The target is a Phage-Barnase-EndoU-ColicinE5/D-RelE like nuclease 2 domain-containing protein from Candidatus Hakubella thermalkaliphila.

Target sequence: MRHKQSKLLSVPRKFLVKDPRGKEVILTEAGWVEHILADHGELASYLEYLEQTITDPDRIYKSQWDNASELYLRRSSIATGPFQGYHIVVVVRWCLESLRLIGVVTTGYVTSDDKIGGELRWQRSNQ

Starting nanobody, numbered sequentially: QVQLVESGGGLVQAGGSLRLSCAASRRIPDPFVMAWFRQAPGKEREFVAKIAWITGFATYGDSVKGRFTISRDNAEYLVYLQMDSLKPEDTAVYYCAAYDTILARFTPEKYQYWGQGTQVTVSS

Predicted structure:
Amino acid sequence: MRHKQSKLLSVPRKFLVKDPRGKEVILTEAGWVEHILADHGELASYLEYLEQTITDPDRIYKSQWDNASELYLRRSSIATGPFQGYHIVVVVRWCLESLRLIGVVTTGYVTSDDKIGGELRWQRSNQ
Amino acid sequence: QVQLVESGGGLVQAGGSLRLSCAASRRIPDPFVMAWFRQAPGKEREFVAKIAWITGFATYGDSVKGRFTISRDNAEYLVYLQMDSLKPEDTAVYYCAAYDTILARFTPEKYQYWGQGTQVTVSS
Repeated sequence: MRHKQSKLLSVPRKFLVKDPRGKEVILTEAGWVEHILADHGELASYLEYLEQTITDPDRIYKSQWDNASELYLRRSSIATGPFQGYHIVVVVRWCLESLRLIGVVTTGYVTSDDKIGGELRWQRSNQ
Repeated sequence: QVQLVESGGGLVQAGGSLRLSCAASRRIPDPFVMAWFRQAPGKEREFVAKIAWITGFATYGDSVKGRFTISRDNAEYLVYLQMDSLKPEDTAVYYCAAYDTILARFTPEKYQYWGQGTQVTVSS
């Protein structure tokens, strides 16, 4: 059995935060530049919204296309601008490295549709 | 599966304008990026423009920037390419293409869906 330090935790990152379930999620600098901005350049000023979608989502869904991925939804969090009233979605792929479970952000986008994925895995409690 | 069908190609004189359309066979999912490519005889396929489906954010290839405009109609599942100030060098088969930004991380080809192409010929 091989045990190695997690390479994900040693690369440059935009954030490493915990979701409401206590699970660690990383957005690497490479993930930000090469995936999110490459596909969705309109999100260049929205990094804090993406982070908030991980730490304070409304719902978390299983991906319909990849069993190791989940979709984090935060509703209507954009206060101004062309995406006012849109929901933010962040897609996370779960990886096990050196016995440490880490979610890696693979992409993000905005949507007006709040029914975005498969099985509901987590939902914000009523307060 | 999504099927893409281009239309609007034809013969136009230099300096003229033409609008291409791409119809999708079903509702386009929000994380999609829609794009136009072109290929002239004997040349490699060239990126023309792309648009993030839900937001309308557009990016252009250097050779068409300022002359071409990509847009979409979410309700009708249509993508347009408005081509102005056309030059003979714009003569090509134009292809509509798309990818799901979620699935693109798991495929060797980024663009998963392609139309059959429409011919644009710009005469001098």

Nothing was measured in a lab, so every structure and outcome here is a computed prediction.

The first design made two CDR3 mutations, L103Y and F106M. In the starting nanobody, our initial reference, L103 lay against the target's W65, and F106 against its D66 and R93. The pair was predicted to destabilize the complex. No reliable binding pose emerged, leaving the cause unclear.

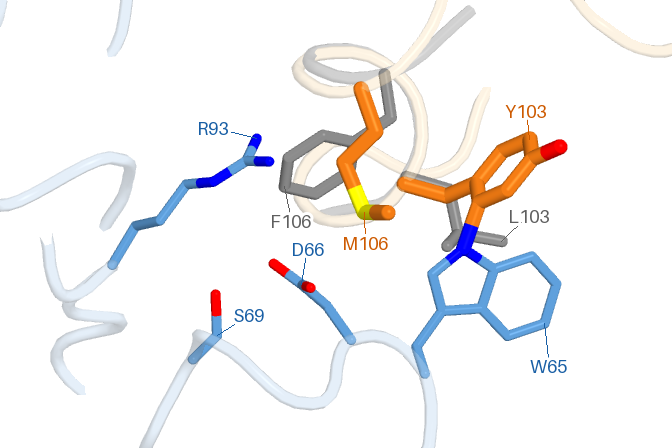
L103Y and F106M near target W65, D66 and R93, with old side chains gray, new ones orange and target residues blue. The close-ups each come from a single predicted structure, whose polar contacts are dashed; a bond that most other predictions lack is treated as absent in the text.

Next came D30S in CDR1 and F57R in CDR2. D30 had hydrogen-bonded to the target's T111, while F57 covered its G41 and E42. This was predicted to be damaging, and the nanobody could not be placed with confidence. An arginine near a glutamate might look attractive, but no salt bridge could be established.

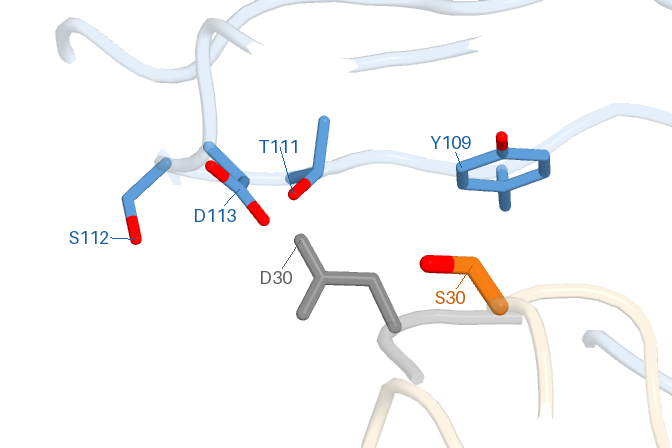
D30S beside target Y109, T111, S112 and D113.

T55K and F57H both altered CDR2, where T55 hydrogen-bonded to the target's E42 and touched its F83, and F57 rested on the same glutamate. The prediction was a strongly destabilized complex with no dependable pose. Changing both partners of that glutamate at once may have been too disruptive.

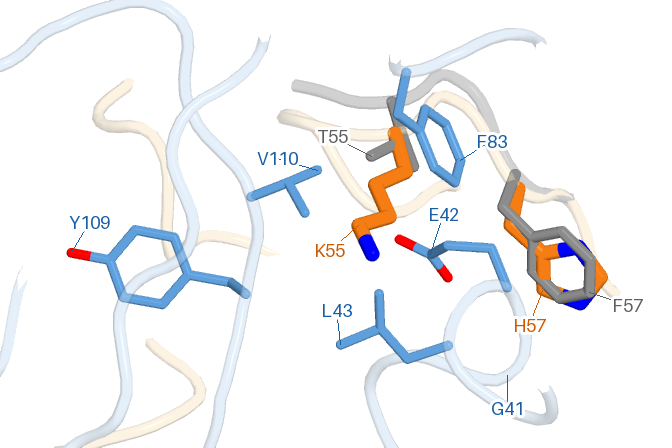
T55K and F57H overlaid on the reference pose, near target G41, E42 and F83.

D30N was then paired with Y99W in CDR3. The original residues hydrogen-bonded to the target's T111 and D39, respectively. Together the mutations were predicted to be very damaging. The pose was uncertain, so the lost charge at 30 and the lost hydroxyl at 99 both remained possible causes.

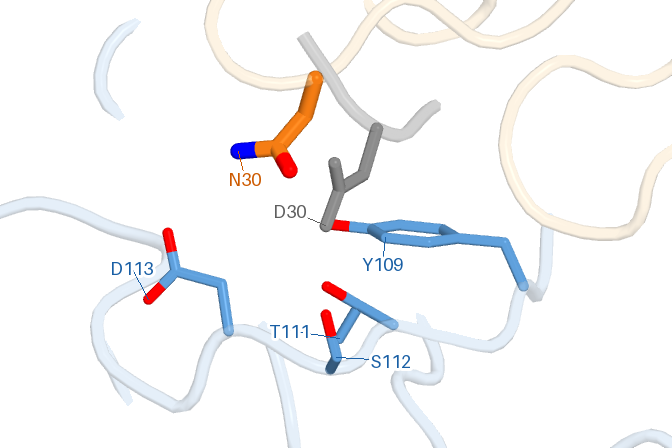
D30N overlaid on the reference pose, near target T111, S112 and D113.

Another design combined P31S, in place of a CDR1 proline touching the target's Y109, with F106Y, at the ring against its D66 and R93. These were predicted to be tolerated, with no real gain, and the reference stayed. S31 kept the proline's contact. Y106 kept the ring's packing and added hydrogen bonds to the target's D66 and S69, which perhaps only repaid the cost of taking those groups out of water.

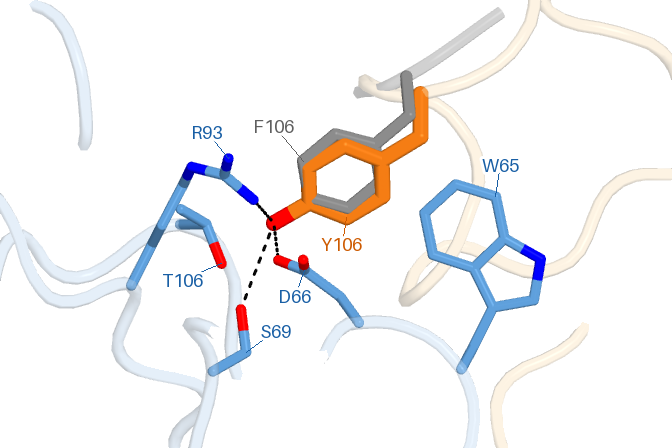
F106Y among target D66, S69 and R93.

A52S changed a CDR2 alanine that only grazed the target's H40 and E42, and L103R replaced the leucine on its W65. The combination was predicted to stabilize the complex and became the reference. S52 gave a hydrogen bond to the target's E42, while R103 still lay on the tryptophan. A small hydroxyl plausibly suits this acidic loop, and arginine can stack on aromatic rings, so either could have helped.

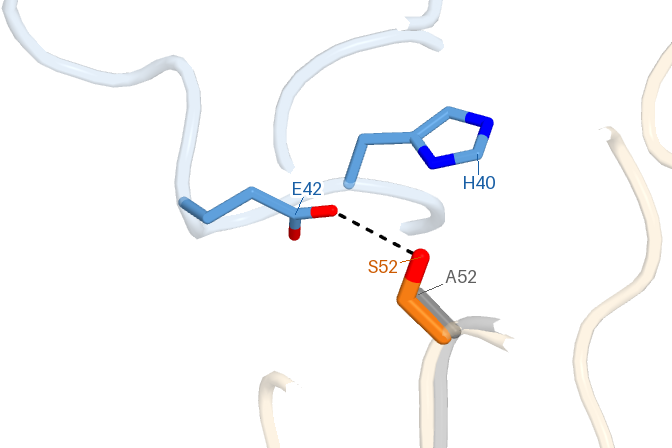
A52S next to target H40 and E42.

On that background, F57V shrank the side chain over the target's G41 and E42, and F106W enlarged the one now touching its W65 and R93. A large destabilization was predicted. V57 no longer reached the glycine, and W106 traded the target's W65 for T106. Glycine leaves backbone exposed, which a flat ring probably covers better than valine, though the bulkier tryptophan may also have fitted poorly.

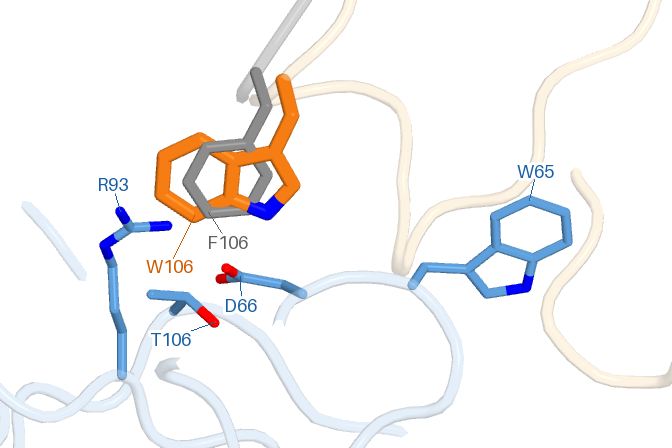
F106W with target W65, R93 and T106.

R105K and K110L changed two basic CDR3 residues. R105 hydrogen-bonded to the target's H35 and touched its T106, and K110 formed a salt bridge with its D39. The design was predicted to be damaging. L110 made no lasting contact, while K105 lost the hydrogen bond but took up a salt bridge to the aspartate. That substitute apparently did not make up for the original arrangement.

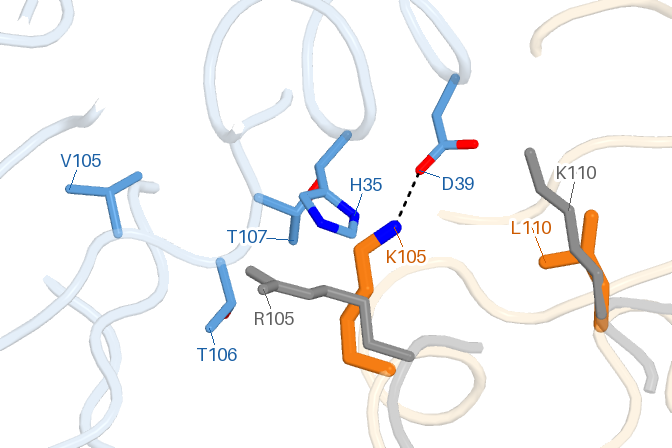
R105K and K110L near target H35, D39 and T106.

T55V removed the hydroxyl bonded to the target's E42, while F106Q removed the ring against its W65 and R93. These mutations were predicted to destabilize the complex. V55 kept threonine's packing without its hydrogen bond, and Q106 touched only the target's D66. Elsewhere, the nanobody's V33 met the target's D39, and its D30 came near the like-charged D113. The lost bond and lost ring were both plausible costs.

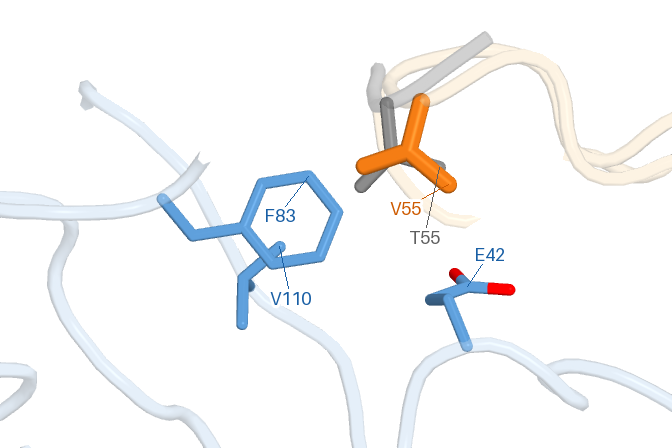
T55V beside target E42 and F83.

I54K and F57Y followed, both in CDR2. I54 sat against the target's Y86 and V110, and F57 over its G41 and E42. This pair was predicted to be highly advantageous and was carried forward as the reference. K54 preserved the packing, extended it to the target's T111 and hydrogen-bonded to its S112, while Y57 kept the ring's contacts. The nanobody's D30 also bonded to the backbone of that serine, despite lying near the target's D113. Lysine likely fits because its carbon chain can pack while its tip reaches polar groups, but its share was not isolated.

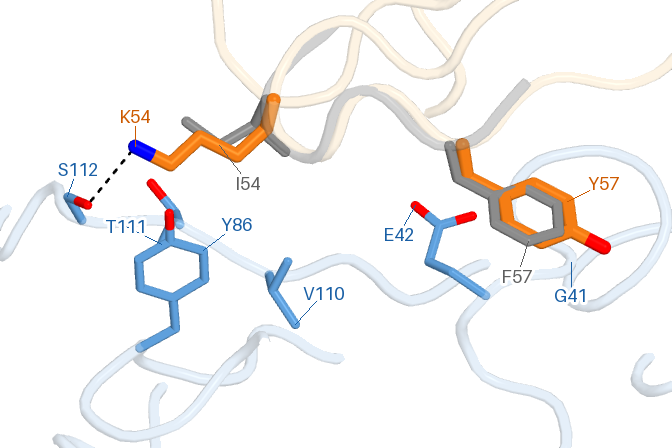
I54K and F57Y with target G41, E42, Y86, V110, T111 and S112.

Y57R was tried with I102H in CDR3, replacing the ring over the target's G41 and E42 and the isoleucine against its Y109. Severe damage was predicted, with no trustworthy pose. Both mutations put more polar groups at packing sites, which may explain it.

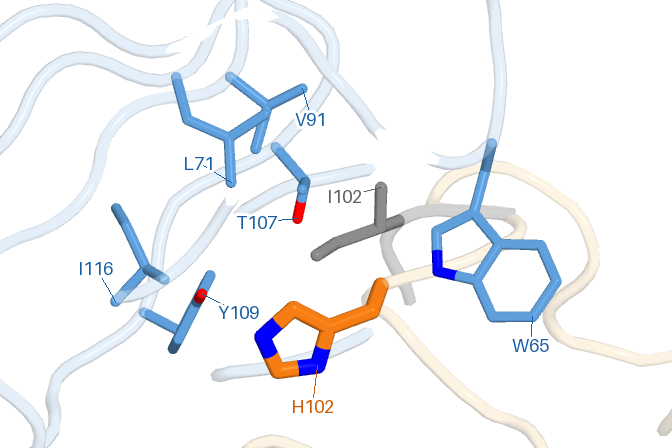
I102H overlaid on the reference pose, near target L71, V91 and Y109.

I102T changed that same contact with the target's Y109, alongside F106Y at its D66 and R93. The complex was predicted to be much less stable. T102 still touched the tyrosine, but Y106 shifted to the target's R93 and T106 without its earlier hydrogen bonds. The nanobody's D30 and K54 also lost their contacts with the target's S112 backbone and V110, respectively. Since F106Y had been tolerated in another background, the smaller, more polar residue at 102 was the likelier culprit.

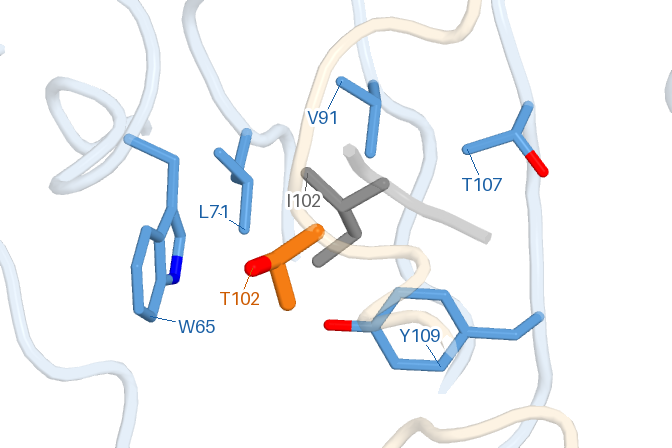
I102T near target L71, V91 and Y109.

V33Y enlarged a CDR1 residue that just brushed the target's D39 and H40, while R103L restored the leucine on its W65. This design was predicted to be very damaging, and its placement was unresolved. Leucine had been compatible with the starting pose, so crowding by the tyrosine seemed more likely than the reversion alone.

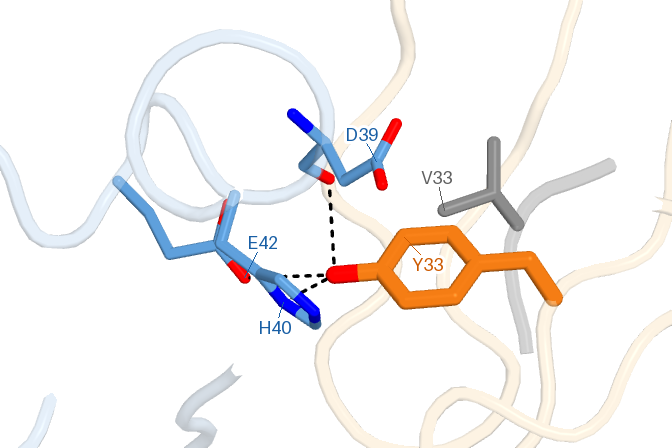
V33Y near target D39, H40 and E42.

P31L and T55I put larger hydrophobic residues in place of the proline on the target's Y109 and the threonine on its E42 and F83. They were predicted to destabilize the complex sharply, and no convincing pose was found. Like lysine and valine before it, isoleucine lacked the hydroxyl at 55, a possible common cause, although each came with another mutation.

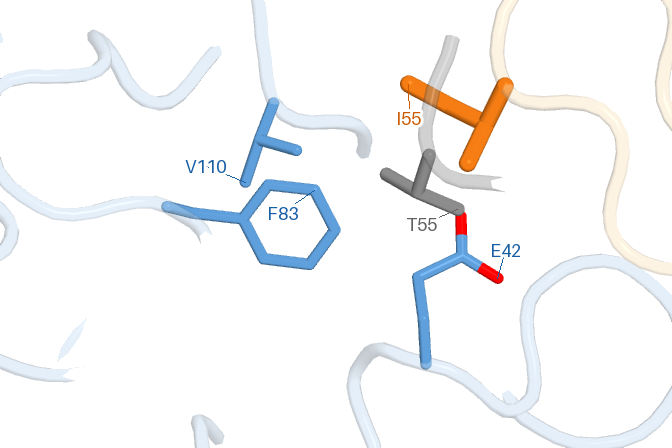
T55I beside target E42, F83 and V110.

T101S and R105S trimmed CDR3. T101 lay on the target's D39 and H40, hydrogen-bonding to the latter, and R105 bonded to its H35 and T106 backbone. The predicted effect was neutral, so the reference was kept. S101 retained its hydrogen bond, whereas S105 hardly reached the target. The nanobody's V33 gained contact with the target's D39, and its D30 lost the bond to the target's S112. The arginine thus looked dispensable, hinting that K110L had caused the earlier loss with R105K.

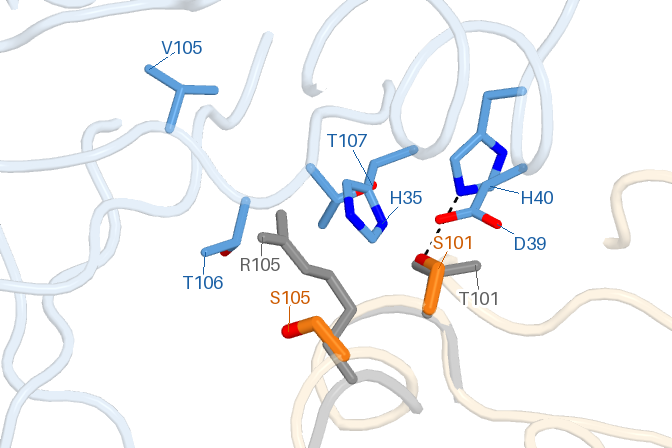
T101S and R105S near target H35, D39, H40 and T106.

D30H and K54A replaced the residues bonded to the target's T111 and S112, with K54 also packing against its Y86 and V110. The mutations were predicted to be highly damaging. A54 touched only the threonine, and H30 ended up loosely beside the target's Q64 and W65. Losing both anchors probably let the nanobody shift.

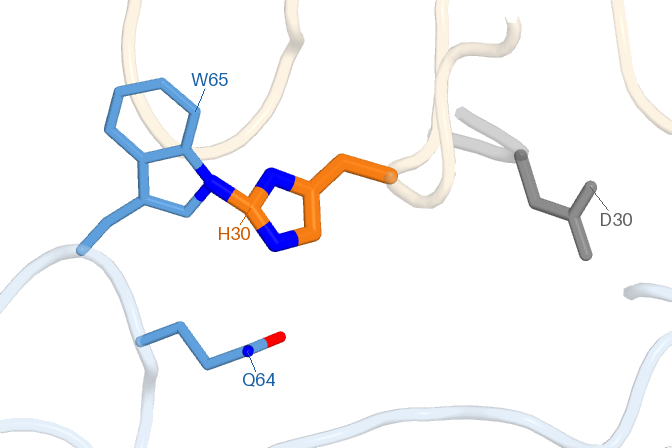
D30H near target Q64 and W65, with the reference nanobody overlaid on the new pose.

The best design overall carried A52S, I54K, F57Y and L103R. It had a confidently modelled interface and was predicted to form a much more stable complex than the starting nanobody.

Its sequence: QVQLVESGGGLVQAGGSLRLSCAASRRIPDPFVMAWFRQAPGKEREFVAKISWKTGYATYGDSVKGRFTISRDNAEYLVYLQMDSLKPEDTAVYYCAAYDTIRARFTPEKYQYWGQGTQVTVSS

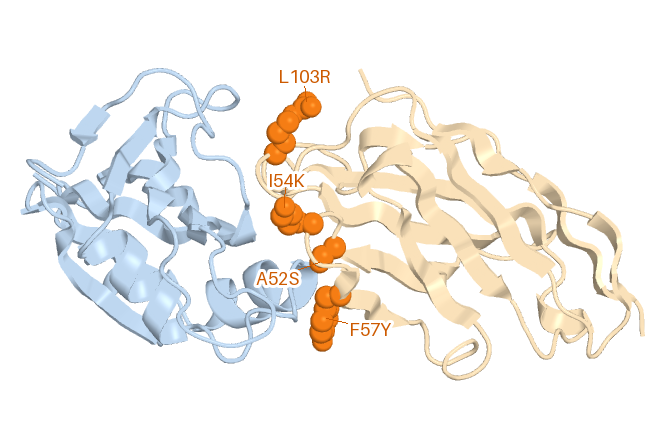
The final complex, with the target pale blue, the nanobody pale orange and mutated side chains as orange spheres.

Against this target, the predictions favor polar partners for its acidic D39 and E42. On the nanobody, that means hydroxyls at 52, 55 and 99, another at 101 for the target's H40, and lysine at 110, with phenylalanine or tyrosine at 57 covering the target's G41. The target's stretch from Y109 to S112 appears to suit aspartate at 30, a long side chain with a polar tip at 54, and a hydrophobic residue at 102. Near the target's W65 and R93, the favored nanobody residues are arginine at 103 and phenylalanine at 106. Serine was tolerated at nanobody positions 31, 101 and 105.

The predictions argue against bulk at 33, losing the hydroxyl at 55 or the six-membered ring at 57, polar residues at 102, and stripping the charges from 30 or 110. Because every mutation was tested in a pair, these single-position preferences remain inferences.